Biochemist: Our target is a putative pre-16S rRNA nuclease, and the site is a patch of helices and neighbouring loops. The binder is a helical miniprotein of 73 residues.

Target sequence: MPEAGAILPDGTVLGFDVGSRRIGVAVGTALGAGARAVAVINVHASGPDWDALDRVHKEWRPDGLVVGDPLTLDDKHQPARKRAHAFARQLRERYALPVVLIDERSSSVEAAQRFARERADGRKRRRDAEALDAMAAAVIVERWLAAPDQATLLP

Starting binder: SREEEQQRRHERIFRRDVRISLRILQELDDEEDREEFFEIVARFVEEDARRGLLTREQAEEMIRILRVELDSR

This is the structural model for those sequences.
Amino acid sequence: MPEAGAILPDGTVLGFDVGSRRIGVAVGTALGAGARAVAVINVHASGPDWDALDRVHKEWRPDGLVVGDPLTLDDKHQPARKRAHAFARQLRERYALPVVLIDERSSSVEAAQRFARERADGRKRRRDAEALDAMAAAVIVERWLAAPDQATLLP
Amino acid sequence: SREEEQQRRHERIFRRDVRISLRILQELDDEEDREEFFEIVARFVEEDARRGLLTREQAEEMIRILRVELDSR
């Protein structure tokens, strides 16, 4: 059974922005410089690329996992939410780590805002725009770092 | 009600996203950077509307506001 405890605040986490075709991945710790986008994982008809996810997991050795929860405006628009929750359960089963869900509303717009400011400051180039898919995951990790008590532990 | 509170929070988040995005567009000097930012935000809000995270009306409103600002130069 995975341990049901909260993710330790000084540990390393991986965060995930779950899309239908791609999953953005970011890493972060409360003791570091915040969150950093690290990967984009393909989702095939057969499911996520678990070999690629295993490499990310081995590289970063996280203490916990944070999955964005796309809270829809009503119950009728559930496919994105079902996808994210199914992925969170797969993560818990595969890695036996605590998994939390956190509100990802507007995380993509916030990622665009961050990217534009970094471009204006000269820290990002135009071809780095393809990394935007993973920057939403960095926003999700930063939200967890800022307010871990707003996350919901996956049972 | 909890549902009404969630709707008010959602609206506040949306209005903040509009204000910050508008400010960023106003602050960007390079026209290619301005166009790139607009295109990325428009893509993301349209996708969020398809996912049910925004209403279609909100996505259209945000795009319209930012397009007026983009075209003001």

Structural biologist: All the structures and binding effects here are computed, and only experiments could confirm them. Each variant is compared with the baseline, the best design so far.

Biochemist: What comes of changing the binder's isoleucine 20 to leucine and methionine 62 to leucine?

Structural biologist: Ile20, in helix 1, rests against the target's Gln113, while Met62, in helix 3, grazes its Val109. The pair is predicted to impair binding. No reliable binding arrangement emerges, so the cause is unclear.

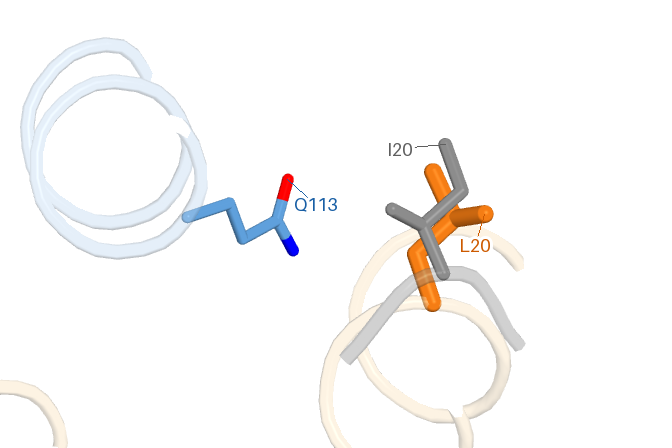
Isoleucine 20 to leucine beside target Gln113, with the old side chain gray, the new one orange and target residues blue. These views use one predicted model apiece and draw its polar contacts as dashes; only those that persist from model to model count as bonds in the text.

Biochemist: And isoleucine 24 to tryptophan with arginine 51 to histidine?

Structural biologist: Ile24 touches target Gln113 and Arg117. Arg51, in helix 2, meets target Ala80 and forms a salt bridge with Glu104. This variant ranks far worse and cannot be placed confidently. Losing the bridge or crowding helix 1 could be responsible.

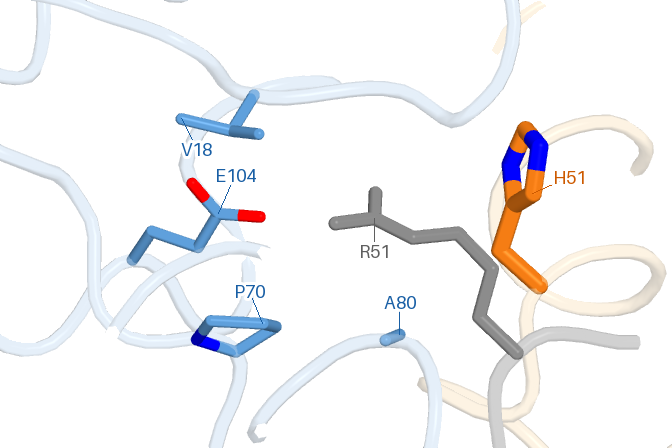
Arginine 51 to histidine near target Pro70, Ala80 and Glu104.

Biochemist: What about isoleucine 20 to valine and glutamate 27 to arginine?

Structural biologist: Ile20 contacts target Gln113, and Glu27, further along helix 1, pairs with target Arg117. The replacements are predicted to be harmless, and the baseline stays. Valine keeps its contact while Arg27 finds no steady partner, suggesting that this salt bridge is dispensable.

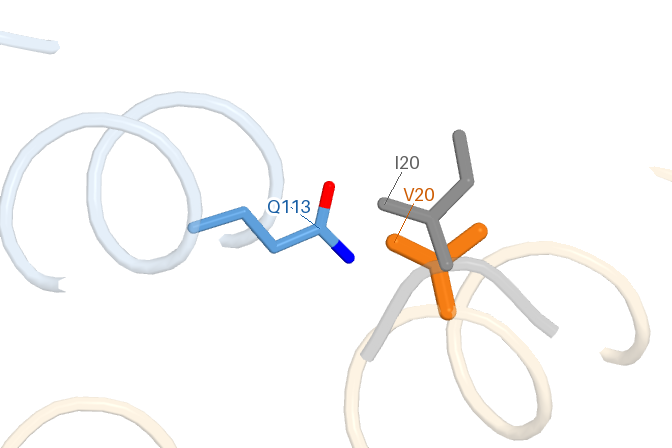
Isoleucine 20 to valine beside target Gln113.

Biochemist: Leucine 53 to glutamine, with valine 68 to alanine?

Structural biologist: Leu53, in a loop, lies against target Pro70 and Thr72; Val68, in helix 3, has no stable target contact. Predicted binding is about the same, so neither is kept. Gln53 still reaches target Pro70, which may suffice.

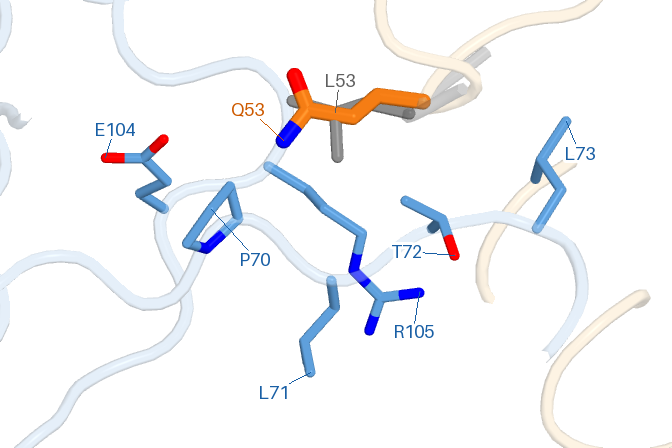
Leucine 53 to glutamine near target Pro70 and Thr72.

Biochemist: How about aspartate 17 to tyrosine and leucine 53 to valine?

Structural biologist: Asp17, in helix 1, touches target Val109 and has a backbone hydrogen bond with Gln113; Leu53 meets the target's Pro70 loop. This is a poorer predicted binder, with no dependable pose. Tyrosine may be too bulky, or valine too short.

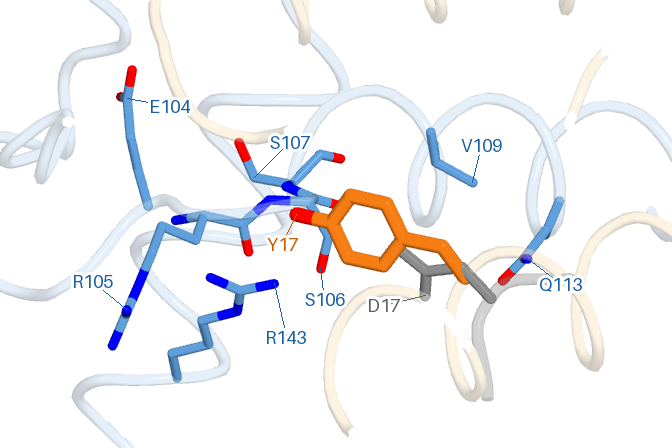
Aspartate 17 to tyrosine, overlaid on the baseline pose, near target Ser106, Val109 and Gln113.

Biochemist: What does serine 21 to histidine do alone?

Structural biologist: Ser21, in helix 1, hydrogen-bonds to target Gln113. The variant is predicted to bind more weakly. Histidine instead bonds to target Ser108 and touches Val109, and the binder shifts, taking its Ile20 and Phe37 off target Gln113. The larger ring probably disturbs how the helices sit.

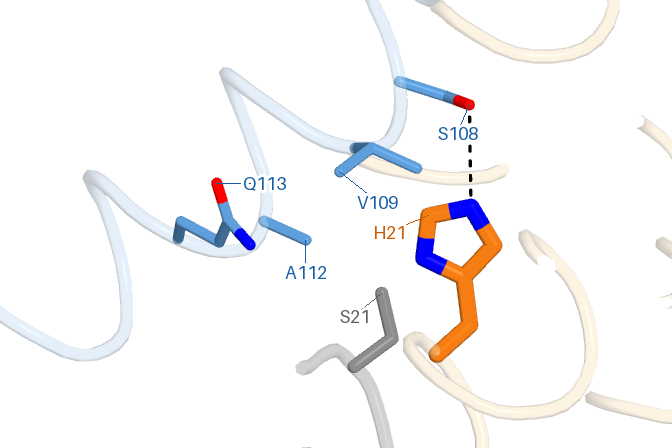
Serine 21 to histidine among target Ser108, Val109 and Gln113.

Biochemist: And arginine 2 to asparagine with histidine 10 to serine?

Structural biologist: Arg2, near the chain's start, has no steady target contact, while His10, in helix 1, leans on target Leu73. The pair is predicted to be helpful and becomes the baseline. Asn2 gains no partner and Ser10 only brushes that leucine, so the contacts don't explain the gain.

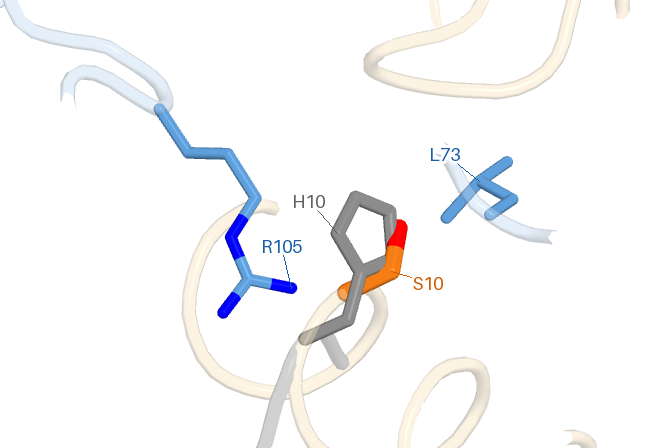
Histidine 10 to serine near target Leu73 and Arg105.

Biochemist: Phenylalanine 14 to alanine?

Structural biologist: Phe14, in helix 1, makes no lasting contact with the target. The variant ranks better and is carried forward. Alanine makes none either, and two contacts disappear elsewhere, so the benefit may be indirect, perhaps through how the binder's helices settle.

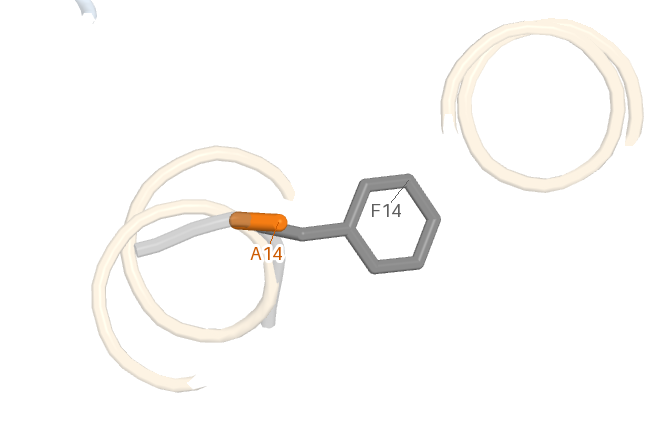
Phenylalanine 14 to alanine, with no target residue near enough to draw.

Biochemist: What about isoleucine 13 to tyrosine and aspartate 17 to serine?

Structural biologist: Ile13, in helix 1, lies along target Arg105, and Asp17 meets target Val109 and Gln113. This is a far poorer predicted binder, and its placement is uncertain. Both variants lacking Asp17 suffer, hinting that it matters, though neither isolates it.

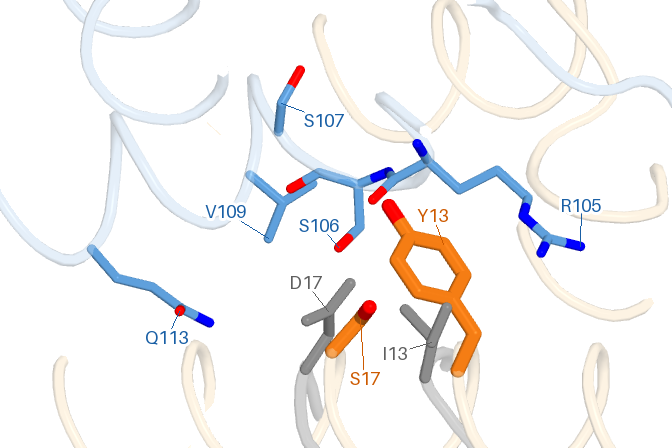
Isoleucine 13 to tyrosine and aspartate 17 to serine, overlaid on the baseline pose, near target Arg105, Val109 and Gln113.

Biochemist: And glutamate 32 to arginine with isoleucine 40 to tryptophan?

Structural biologist: Both sit in helix 2, with Glu32 against target Arg126 and Ile40, in this baseline, touching only target Leu132. The pair is predicted to improve binding and joins the baseline. Trp40 spreads across the target's Ala112, Phe115, Ala129 and Leu132, while Arg32 stays against Arg126 despite their like charges. Fuller coverage of that hydrophobic patch is the likely reason, although the two effects aren't separated.

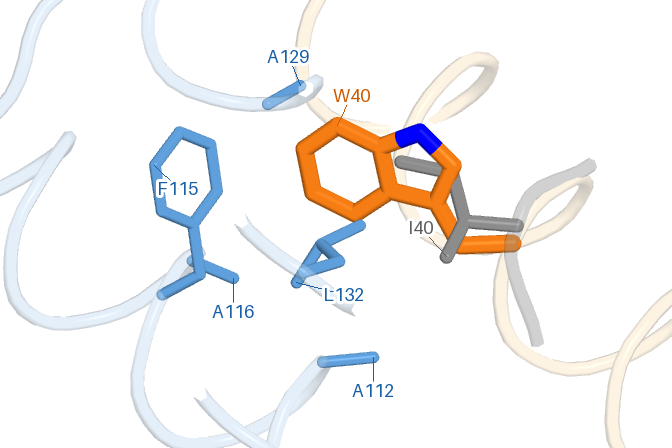
Isoleucine 40 to tryptophan among target Ala112, Phe115, Ala129 and Leu132.

Biochemist: Isoleucine 20 to valine again, now with phenylalanine 44 to tyrosine?

Structural biologist: Ile20 touches target Gln113; Phe44, in helix 2, covers target Ser108, Val109, Ala112 and Leu132. Predicted binding is essentially unchanged, and the baseline stands. Valine retains its contact and tyrosine keeps target Ser108 and Ala112, so either ring seems acceptable.

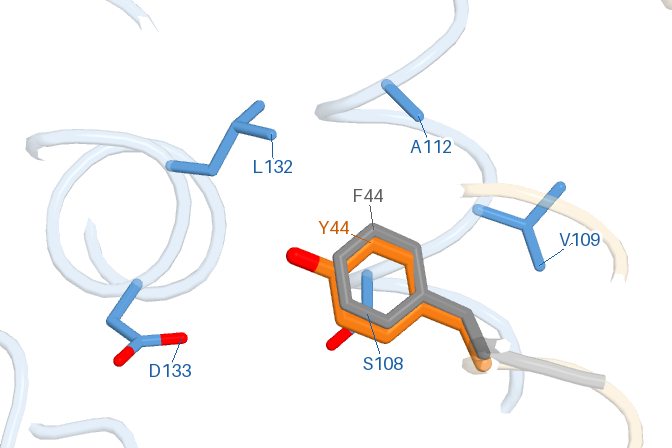
Phenylalanine 44 to tyrosine near target Ser108, Val109, Ala112 and Leu132.

Biochemist: How about tryptophan 40 to tyrosine and leucine 53 to phenylalanine?

Structural biologist: Trp40 covers the hydrophobic patch, and Leu53 now touches target Pro70, Leu71, Thr72 and Arg105. The variant ranks far worse, without a trustworthy pose. Tyrosine may cover too little, or phenylalanine may crowd the target's loop.

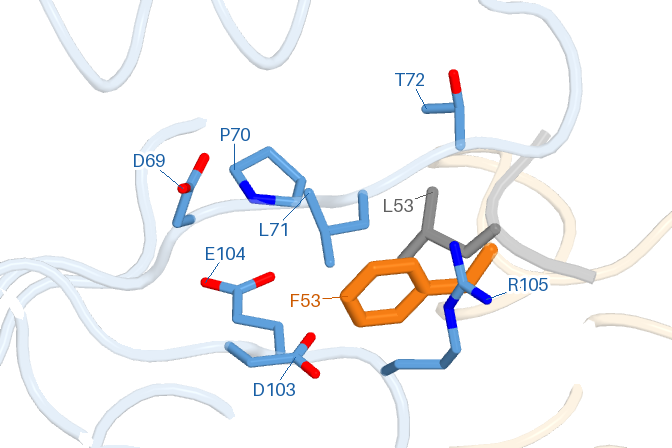
Leucine 53 to phenylalanine near target Pro70, Leu71, Thr72 and Arg105.

Biochemist: And tryptophan 40 to isoleucine with leucine 53 to arginine?

Structural biologist: The old residues occupy that same patch and loop. These replacements are predicted to be very harmful. Ile40 reaches only target Leu132, and Arg53 merely skims the loop and target Arg105. Both sites probably lose useful nonpolar packing.

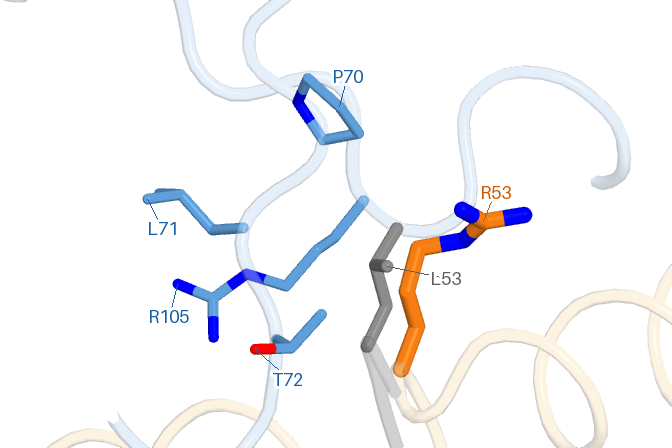
Leucine 53 to arginine near target Pro70, Leu71, Thr72 and Arg105.

Biochemist: Phenylalanine 44 to isoleucine, with arginine 51 to tyrosine?

Structural biologist: Phe44 sits on the target around Ala112, and Arg51 bridges to target Glu104. The variant is predicted to bind much more weakly, and its position is unresolved. Losing the ring or the charge could explain it; both variants that remove Arg51 fare badly, but each has a second replacement.

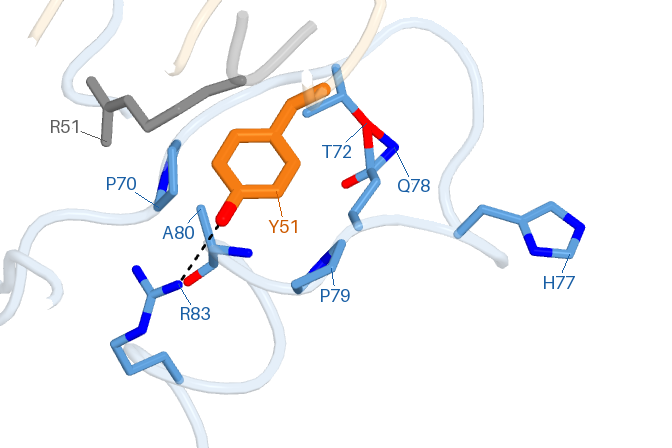
Arginine 51 to tyrosine near target Pro70, Pro79 and Ala80.

Biochemist: What does phenylalanine 37 to leucine do?

Structural biologist: Phe37, in helix 2, lies over target Ala112, Gln113 and Ala116. This replacement alone is predicted to impair binding greatly. Leucine touches the same residues, but the binder's Trp40 loses target Phe115, among other rearrangements. The flat ring may suit the small alanines and help position the tryptophan.

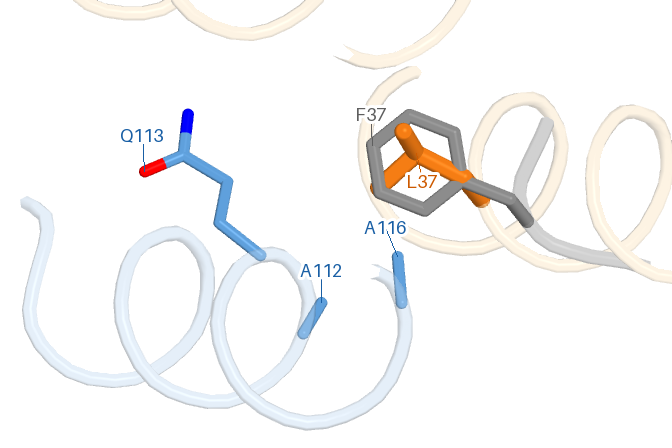
Phenylalanine 37 to leucine against target Ala112, Gln113 and Ala116.

Biochemist: And arginine 9 to aspartate with arginine 16 to glutamine?

Structural biologist: Both are in helix 1, where Arg9 presses against the target's likewise positive Arg105 and Arg16 has no steady target partner. This is a better predicted binder and becomes the baseline. Asp9 forms a salt bridge with that arginine, while Gln16 stays unengaged. Turning repulsion into attraction plausibly helps, though Gln16 may contribute.

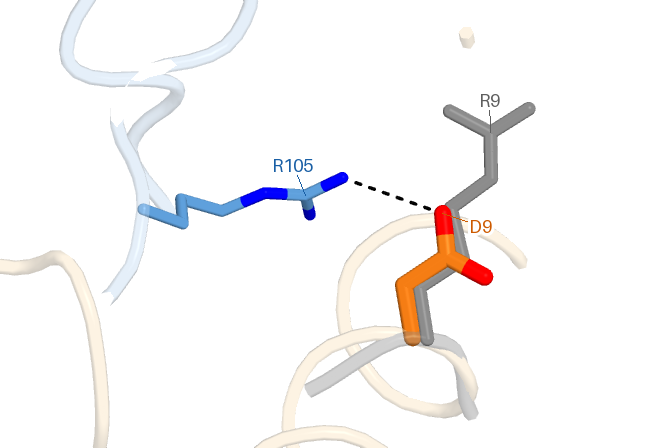
Arginine 9 to aspartate beside target Arg105.

Biochemist: Which design is best overall?

Structural biologist: That one, which ranks far better than the start and has a confidently predicted interface. It carries Asn2, Asp9, Ser10, Ala14, Gln16, Arg32 and Trp40.

Final binder: SNEEEQQRDSERIARQDVRISLRILQELDDERDREEFFEWVARFVEEDARRGLLTREQAEEMIRILRVELDSR

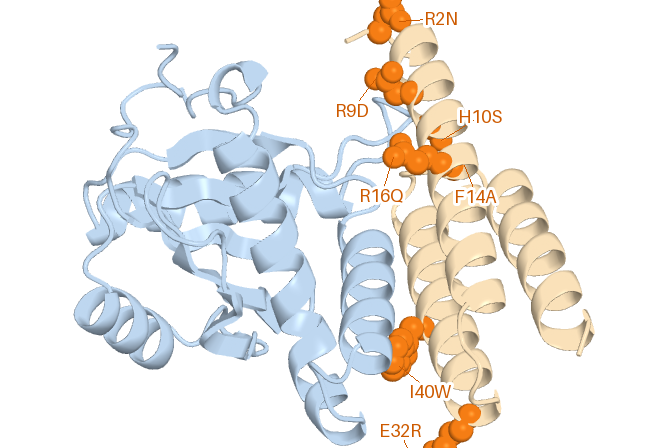
The final complex, with the target pale blue, the binder pale orange and side chains that differ from the start as orange spheres.

Biochemist: So what does this target want from a binder?

Structural biologist: The predictions favor an aromatic face on helix 2, with Phe37, Trp40 and phenylalanine or tyrosine at 44 covering the target around Ala112, Phe115 and Leu132. Around it, the favored design matches charges: Asp9 with target Arg105, Arg51 with target Glu104, and Asp33 and Glu36, neither varied here, with target Arg119 and Arg126. Helix 1 keeps Ile13, Asp17, Ile24, a small polar Ser21, and isoleucine or valine at 20. In the loop, Gly52 makes a backbone hydrogen bond with target Leu73, and position 53 suits leucine or glutamine.

The clearest things to avoid are leucine at 37 and histidine at 21. Less certainly, because the replacements come in pairs, the predictions argue against shrinking Trp40, removing Asp17 or Arg51, adding large rings at 13 or 24, and putting valine, phenylalanine or arginine at 53.